Student: The target is a minor capsid protein from the Drexlerviridae bacteriophages. The site of interest is a patch of beta strands and adjoining loops, and the binder is a nanobody.

Target: MPAGLQAWDASGNLVVDLGDFSTRFVVRQNISFPRTTRAVSFNVAGLTGANSFAVVMVASAGAVYKPSYAAVTKNGGVDVLYLPTSNPFVDQTLTIEVYVFN

Starting nanobody: EVQLVESGGGLVQPGGSLRLSCAASGFTFSTAMMSWVRQAPGKGLEWVAVIFDRINYIDYVDSVKGRFTISRDNAKKSLYLQMNSLRAEDTAVYYCAREEPTNQNTVGSGAVRGQGTLVTVSS

Co-folded model of the target and the binder:
């Protein structure tokens, strides 16, 4: 559901107004990310990259690994990349959630 | 066709500097995660630096932090590596690489690398 946020300063002036902001859940996808790769993609039919985002929700090898991965939306899918310069050394199942916004 | 062409390698004394360049074509450069990878004689590949503008991310292998700087010019479709305070252990063939995602049903890396440019650090 859309939610707004408004905030006022001590003088009563409106200083934050996010208005009618909405996001919509699209899909939760579990993906295999072997320790031998740096990048994996998966399809999301009809996805428009410009108005969407993806989040790494779970890394099966432990939450400490979540910041090592970026999930980046594109038209028709999501790219998932292992970011550090060191080689990946653990197999993962990553749980990725995809959202769209207006 | 995707092409990556490295240049700027050469012979340099310890403590010296070099700037490597990579000219890219055949793909949308501005959205790609790019990296520099090196292979020292008789050794495996080592990721030296990565840059991914979409999330404002840059990282370096510890041995080069503070000495090397990765950068890119999206208008010129070019990737750079400024190497300062060079050491003998930096001697390697340096490759420019595009990190290409593979479909989750496809095994292996889709990374594309250029031909490499040799950097030799020697007295």
């Amino acid at each position: 559901m859309p939610a707004g946020l408004q905030a006022w300063d001590a003088s009563g002036n409106l200083v934050v107004d996010l208005g009618d902001f909405s996001t919509r859940f699209v899909v939760r996808q579990n993906i295999s990310f072997p320790r031998t790769t740096r990048a994996v993609s998966f399809n999301v039919a009809g996805l428009t990259g410009a108005n969407s985002f993806a989040v790494v929700m779970v890394a099966s090898a432990g939450a400490v690994y979540k910041p090592s991965y970026a999930a980046v939306t594109k038209n028709g899918g999501v790219d998932v990349l292992y970011l550090p310069t060191s080689n990946p050394f653990v197999d993962q199942t990553l749980t990725i959630e995809v959202y769209v916004f207006n | 066709e995707v092409q990556l062409v490295e240049s700027g390698g050469g012979l340099v004394q310890p403590g010296g500097s070099l700037r490597l360049s990579c000219a890219a074509s055949g793909f949308t450069f501005s959205t790609a995660m790019m990296s520099w990878v090196r292979q020292a004689p008789g050794k495996g590949l080592e990721w030296v630096a990565v840059i991914f503008d979409r999330i404002n991310y840059i990282d370096y292998v510890d041995s080069v932090k503070g000495r090397f700087t990765i950068s890119r010019d999206n208008a010129k479709k070019s990737l750079y590596l400024q190497m300062n305070s060079l050491r003998a252990e930096d001697t390697a063939v340096y490759y420019c690489a595009r990190e290409e995602p593979t479909n989750q049903n496809t095994v292996g890396s889709g990374a594309v690398r250029g031909q490499g440019t040799l950097v030799t650090v020697s007295s």

How should I read the comparisons?

Tutor: Every structure and binding effect here is a computational prediction, not a measurement. Each variant makes one replacement in the parent, the best nanobody so far, and is compared with it. Numbering runs sequentially along each chain, without an antibody scheme.

Student: How would you characterise Met33→Ile, in CDR1?

Tutor: Predicted binding is impaired. Met33 rests against target Leu81, whereas the isoleucine variant has no dependable bound structure. A shorter, branched side chain may fit that spot less well.

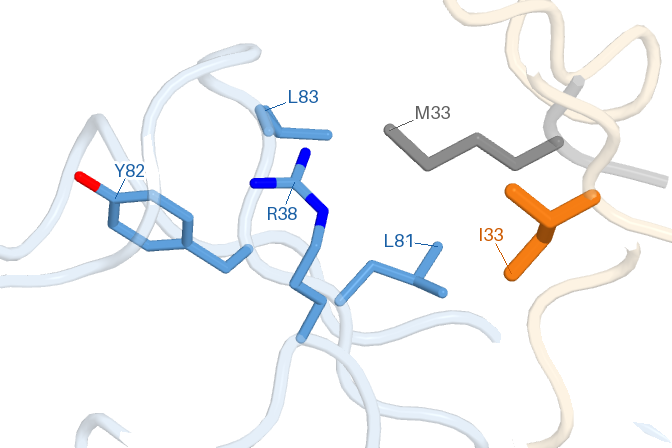
Met33→Ile is shown with the old side chain gray, the new one orange, and target Arg38, Leu81, Tyr82 and Leu83 blue. Here and below, any dashes link polar atoms that lie close in one sampled model; the text counts only contacts that most of the models share.

Student: Does Glu99→Gly, in CDR3, weaken or strengthen the association?

Tutor: It weakens it, by prediction. Glu99 only grazes target Arg38, yet with glycine the binder's placement becomes uncertain. Lost charge attraction or a looser loop could be responsible.

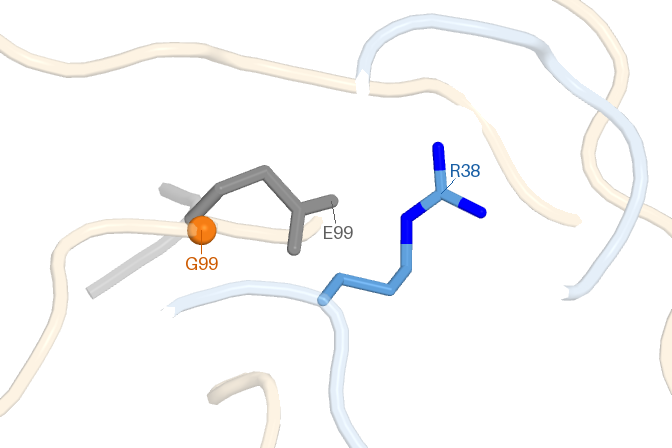
Glu99→Gly is shown beside target Arg38.

Student: Suppose someone swaps in Asp59→Leu, in CDR2. Is that an upgrade?

Tutor: No, a predicted downgrade. Asp59 touches target Thr85 and hydrogen-bonds to its backbone. Leucine's side chain cannot make that bond, which may be why no convincing complex emerges.

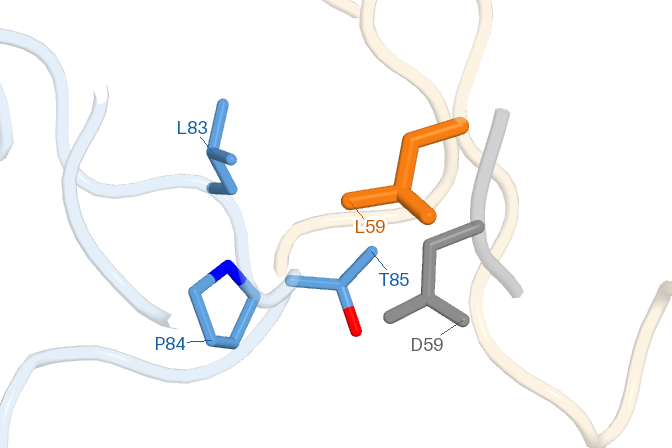
Asp59→Leu is shown with target Leu83, Pro84 and Thr85.

Student: With Tyr57→Leu, also in CDR2, would binding suffer?

Tutor: Yes, it is expected to. Tyr57 lies against target Leu83, and the variant cannot be placed reliably. Hydrophobic character alone seems a poor substitute for the ring and its hydroxyl.

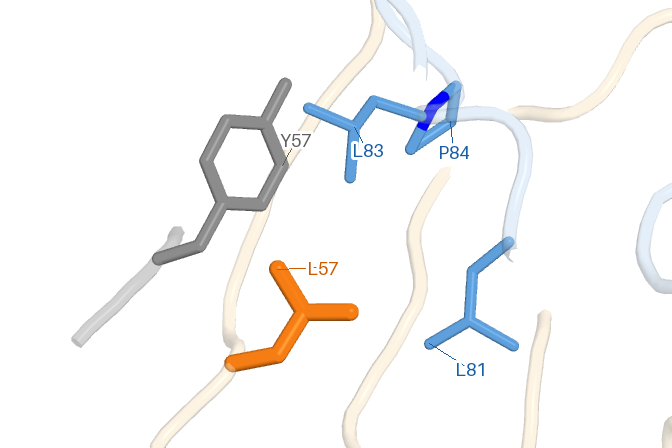
Tyr57→Leu is shown with target Leu81, Leu83 and Pro84.

Student: What is the outcome of Gln104→Ile, in CDR3?

Tutor: Predicted binding improves, and this variant becomes the parent. Gln104 contacts target Ile31 and Phe42 and pairs backbone to backbone with target Ser41. Isoleucine keeps the Phe42 contact and the pairing, though not the Ile31 contact. Binder Asn103 gains a hydrogen bond to target Ser41, and binder Asn105 now touches target Asn43 and bonds to its backbone, while binder Val50 loses contact with target Thr85. Beta-branched residues favor extended backbones, so isoleucine may align this stretch with the target strand.

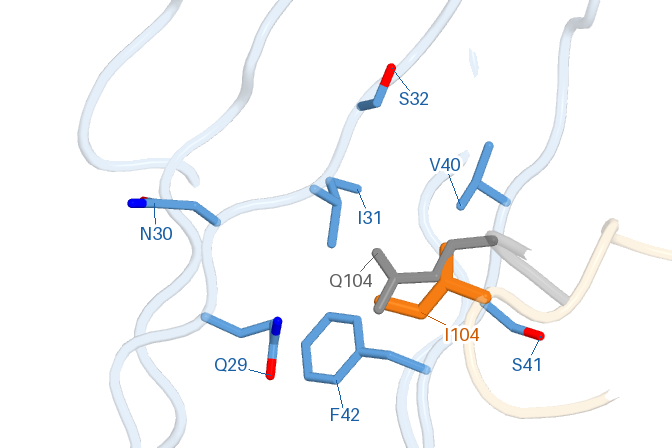
Gln104→Ile is shown with target residues including Gln29, Ile31, Ser41 and Phe42.

Student: Does Asp59→Ser weaken or strengthen binding?

Tutor: It weakens predicted binding. In this parent, Asp59 hydrogen-bonds to both the backbone and side chain of target Thr85. Serine merely brushes target Leu83 and Thr85, perhaps lacking the reach. Binder Arg54 gains a bond to the backbone of target Thr73, but that does not compensate.

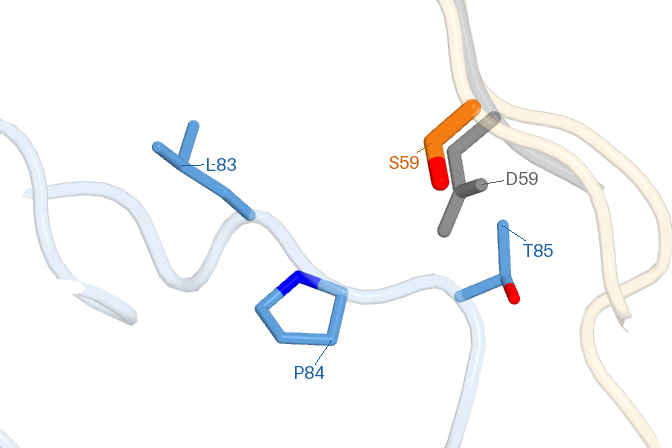
Asp59→Ser is shown with target Leu83, Pro84 and Thr85.

Student: Would Asn105→Trp, in CDR3, be an upgrade?

Tutor: No, a large predicted downgrade. Asn105 nestles against target Asn43 and bonds to its backbone, while tryptophan leaves the binding arrangement unresolved. Its bulky ring probably cannot stand in for a small amide.

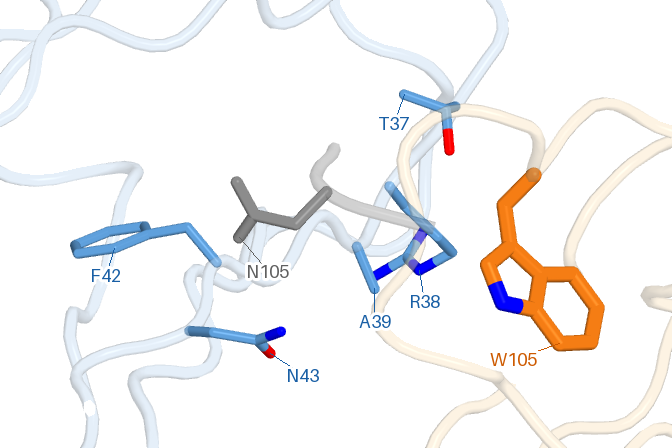
Asn105→Trp is laid onto the parent's pose, with target Thr37, Arg38, Ala39, Phe42 and Asn43.

Student: If the replacement is Asn105→Thr, does binding suffer?

Tutor: Yes, in the prediction. Threonine hardly reaches target Asn43 and loses the backbone bond. Elsewhere, binder Val50 and Ile104 gain contacts with target Thr85 and Ile31, respectively, and binder Arg54 leaves target Val72. Being small and polar is apparently insufficient here.

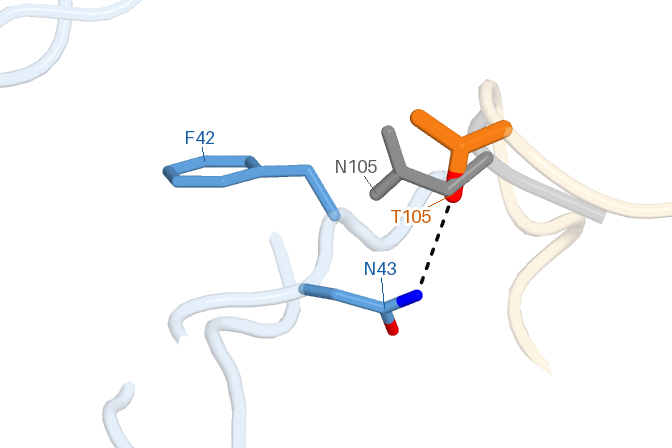
Asn105→Thr is shown with target Phe42 and Asn43.

Student: How does Glu99→Trp fare?

Tutor: Computed binding is severely impaired. In this parent Glu99 sits against target Arg38, but the variant yields no trustworthy complex. Tryptophan removes the complementary charge and may also crowd the site.

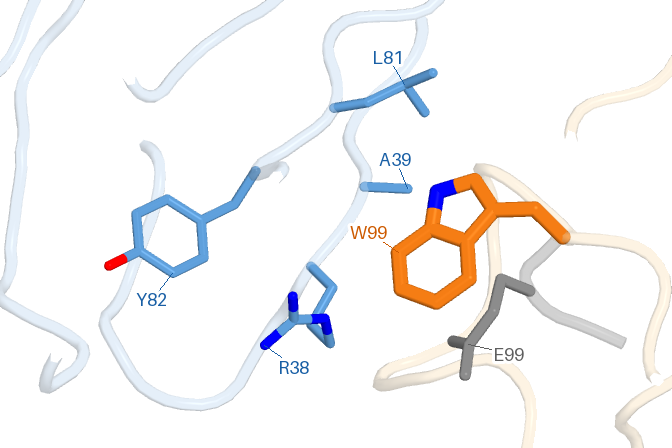
Glu99→Trp is shown with target Arg38, Ala39, Leu81 and Tyr82.

Student: Does Asp59→Gln loosen or tighten the association?

Tutor: It is predicted to loosen it. Glutamine still touches target Thr85, as binder Val50 now does, but aspartate's hydrogen bonds are gone. Together with leucine and serine, this suggests that the target loop suits a short carboxylate.

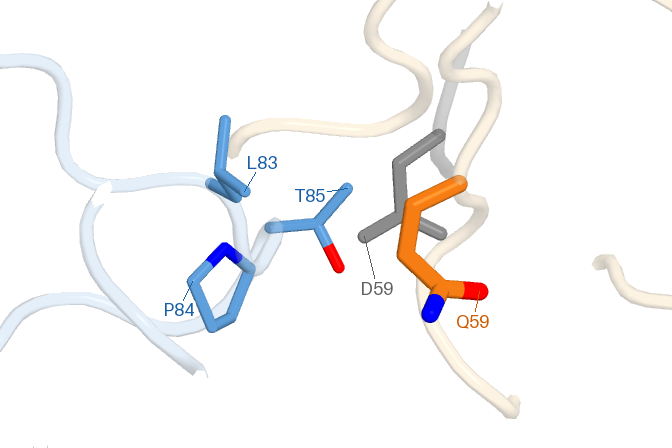
Asp59→Gln is shown with target Leu83, Pro84 and Thr85.

Student: Suppose Ile55→Glu goes into CDR2. Is that an upgrade?

Tutor: No, a steep downgrade in predicted binding. Ile55 makes a hydrophobic contact with target Val72, and the glutamate variant has no clear docking position. Putting a charge against this nonpolar patch is probably costly.

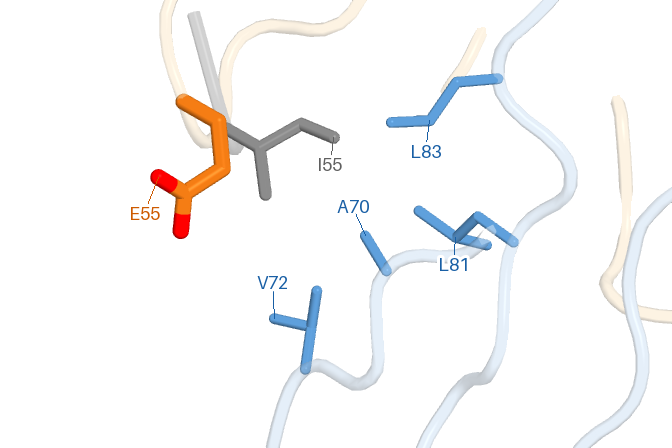
Ile55→Glu is laid onto the parent's pose, with target Ala70, Val72, Leu81 and Leu83.

Student: Would binding suffer with Arg54→Lys, next door?

Tutor: Yes, modelled binding suffers. Arg54 leans on target Val72 and forms a salt bridge with target Asp79. Lysine keeps the charge, yet the complex becomes uncertain, so arginine's reach and broad hydrogen-bonding tip may matter.

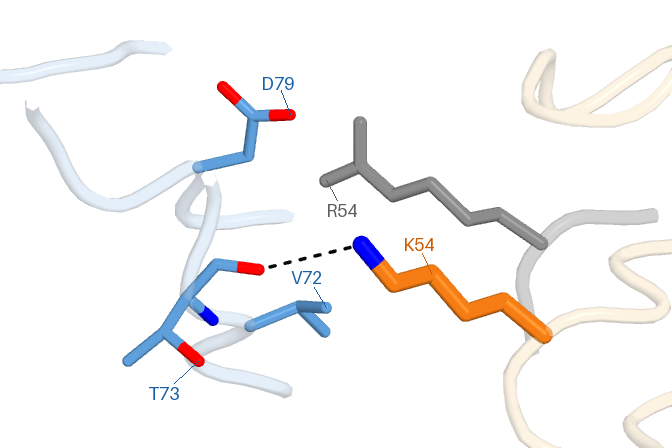
Arg54→Lys is shown with target Val72, Thr73 and Asp79.

Student: How would you describe the effect of Glu99→Asp?

Tutor: Predicted binding is greatly impaired. Glutamate contacts target Arg38, while aspartate gives no reliable arrangement despite its identical charge. With glycine and tryptophan also losing, the position seems to need glutamate's particular length, whether to reach the arginine or to shape CDR3.

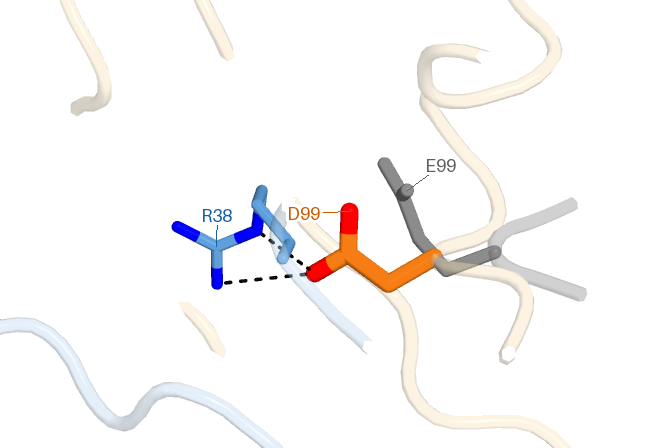
Glu99→Asp is shown beside target Arg38.

Student: Does Asn103→Phe, in CDR3, weaken or strengthen binding?

Tutor: It weakens it, as computed. Asn103 hydrogen-bonds to target Ser41 and Asn43, whereas phenylalanine only rests on Asn43. Binder Asn105 also loses its hold on that residue, and binder Trp47 parts from target Asn87. Binder Val50 and Ile104 pick up target Thr85 and Ile31, but those contacts apparently cannot replace the polar network.

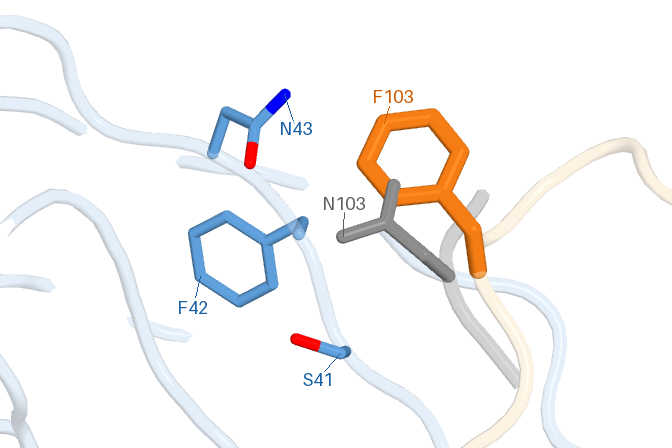
Asn103→Phe is shown with target Ser41, Phe42 and Asn43.

Student: Is swapping in Thr102→Ile, in CDR3, an upgrade?

Tutor: Yes, a predicted upgrade, so it joins Ile104 in the parent. Like threonine, isoleucine pairs its backbone with target Ala39 and Ser41, and it adds a contact with target Thr37. It probably helps by keeping the beta branch while offering more nonpolar surface.

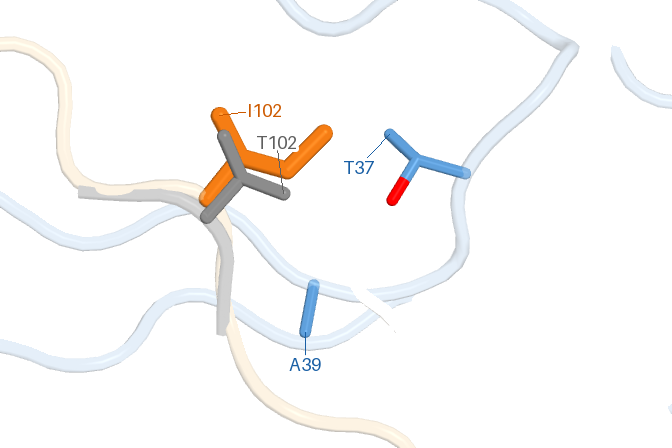
Thr102→Ile is shown with target Thr37 and Ala39.

Student: If Pro101→Tyr is made in the same loop, does binding suffer?

Tutor: Yes, predicted binding suffers badly. Pro101 fits against target Ala39, Val40, Ser41 and Asp79, and no credible complex appears with tyrosine. The large ring may not fit, and the loop may miss proline's rigidity.

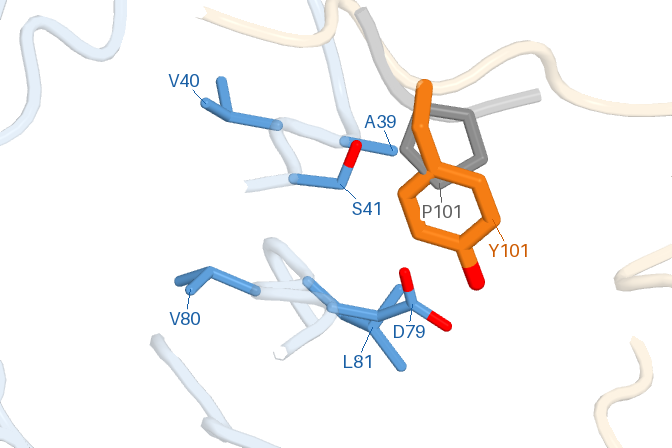
Pro101→Tyr is shown with target residues including Ala39, Val40, Ser41 and Asp79.

Student: What does Ser109→Gly, further along CDR3, do to binding?

Tutor: It improves predicted binding and is carried forward with both isoleucines. Neither serine nor glycine touches the target consistently, so contacts do not explain the gain. Glycine might let the loop bend more comfortably, but that is conjecture.

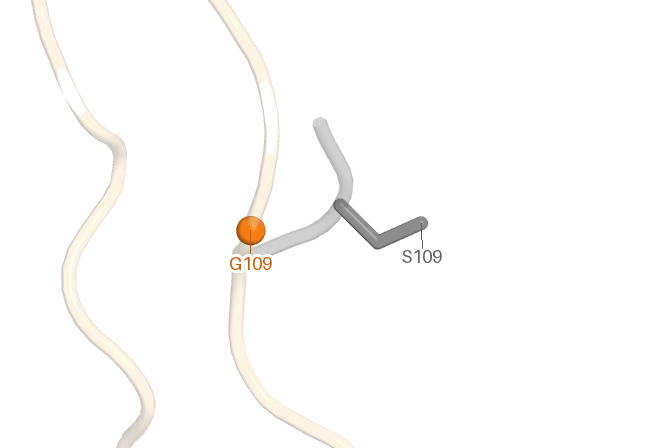
Ser109→Gly is shown with no target residue near enough to draw.

Student: Does Val50→Asp, in CDR2, weaken or strengthen the association?

Tutor: Neither: predicted binding is about the same, and the parent keeps valine. Val50 only skims target Arg38, Leu83 and Thr85. Aspartate forms a salt bridge with Arg38 and a hydrogen bond to Thr85, while binder Phe52 shifts from target Leu81 to Arg38. The cost of stripping water from the charge, or that lost leucine contact, may cancel the new bonds.

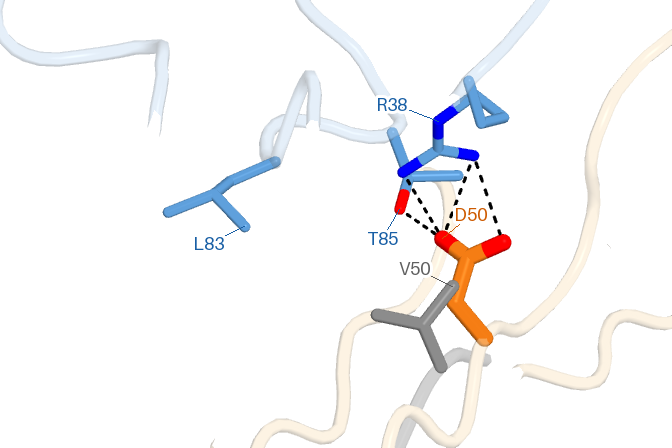
Val50→Asp is shown with target Arg38, Leu83 and Thr85.

Student: Suppose someone swaps in Asn103→Asp. Is that an upgrade?

Tutor: No, a major predicted downgrade. Asparagine's hydrogen bonds to target Ser41 and Asn43 give way to a faint touch on Ser41. Binder Asn105 loses target Asn43, binder Ile104 trades target Gln29 for Ile31, and binder Val50 gains target Thr85. Like phenylalanine, aspartate lacks the amide's hydrogen-bond donor, and its charge may add a further penalty.

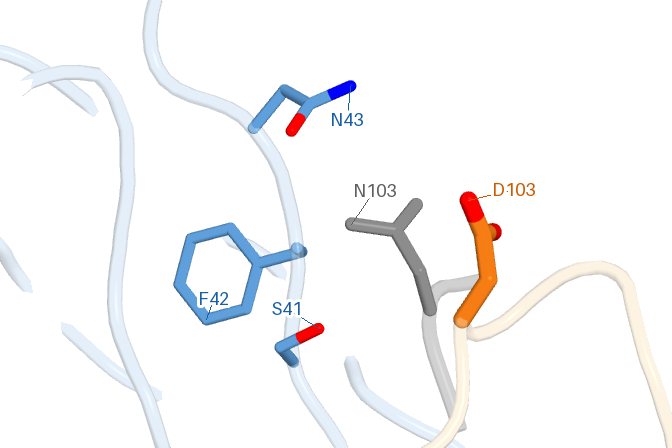
Asn103→Asp is shown with target Ser41, Phe42 and Asn43.

Student: Which design comes out best overall?

Tutor: The one combining Thr102→Ile, Gln104→Ile and Ser109→Gly. Its predicted binding is far better than the starting nanobody's, and its interface is modelled with confidence.

Final nanobody: EVQLVESGGGLVQPGGSLRLSCAASGFTFSTAMMSWVRQAPGKGLEWVAVIFDRINYIDYVDSVKGRFTISRDNAKKSLYLQMNSLRAEDTAVYYCAREEPININTVGGGAVRGQGTLVTVSS

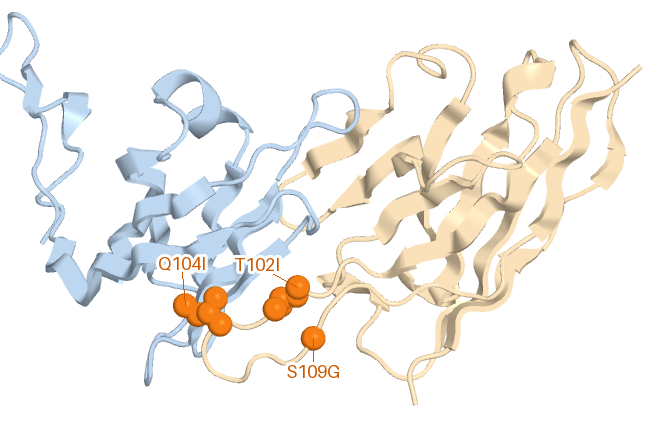
The whole final complex is shown with the target pale blue, the binder pale orange, and side chains that differ from the start as orange spheres.

Student: So what does this target want from a binder?

Tutor: The predictions favor a CDR3 that pairs its backbone with the target strand from Ala39 to Asn43. That means compact Pro101, hydrophobic, beta-branched isoleucines at 102 and 104, and hydrogen-bonding asparagines at 103 and 105. Binder Ile102 meets target Thr37, and Ile104 meets target Gln29 and Phe42. The loop also does best with glutamate at 99, facing target Arg38, and glycine at 109, away from the interface.

Elsewhere, they favor nonpolar cover: binder Met33 and Phe52 on target Leu81, Ile55 on target Val72, and Tyr57 on target Leu83. Polar anchors come from binder Arg54, near target Thr73 and Asp79, and binder Asp59, bonded to target Thr85. In the framework, Trp47 meets target Arg38 and Phe89, while Tyr60 and Asp62 bond to target Ser86, though no variant tests these or Phe52. Binder position 50 accepts valine or aspartate.

The predictions argue most strongly against large aromatics at binder positions 99, 101 and 105, a negative charge at 55 or 103, and a shortened acid at 99. Even close chemical relatives can fare poorly, so side-chain length and hydrogen-bonding pattern deserve as much attention as charge.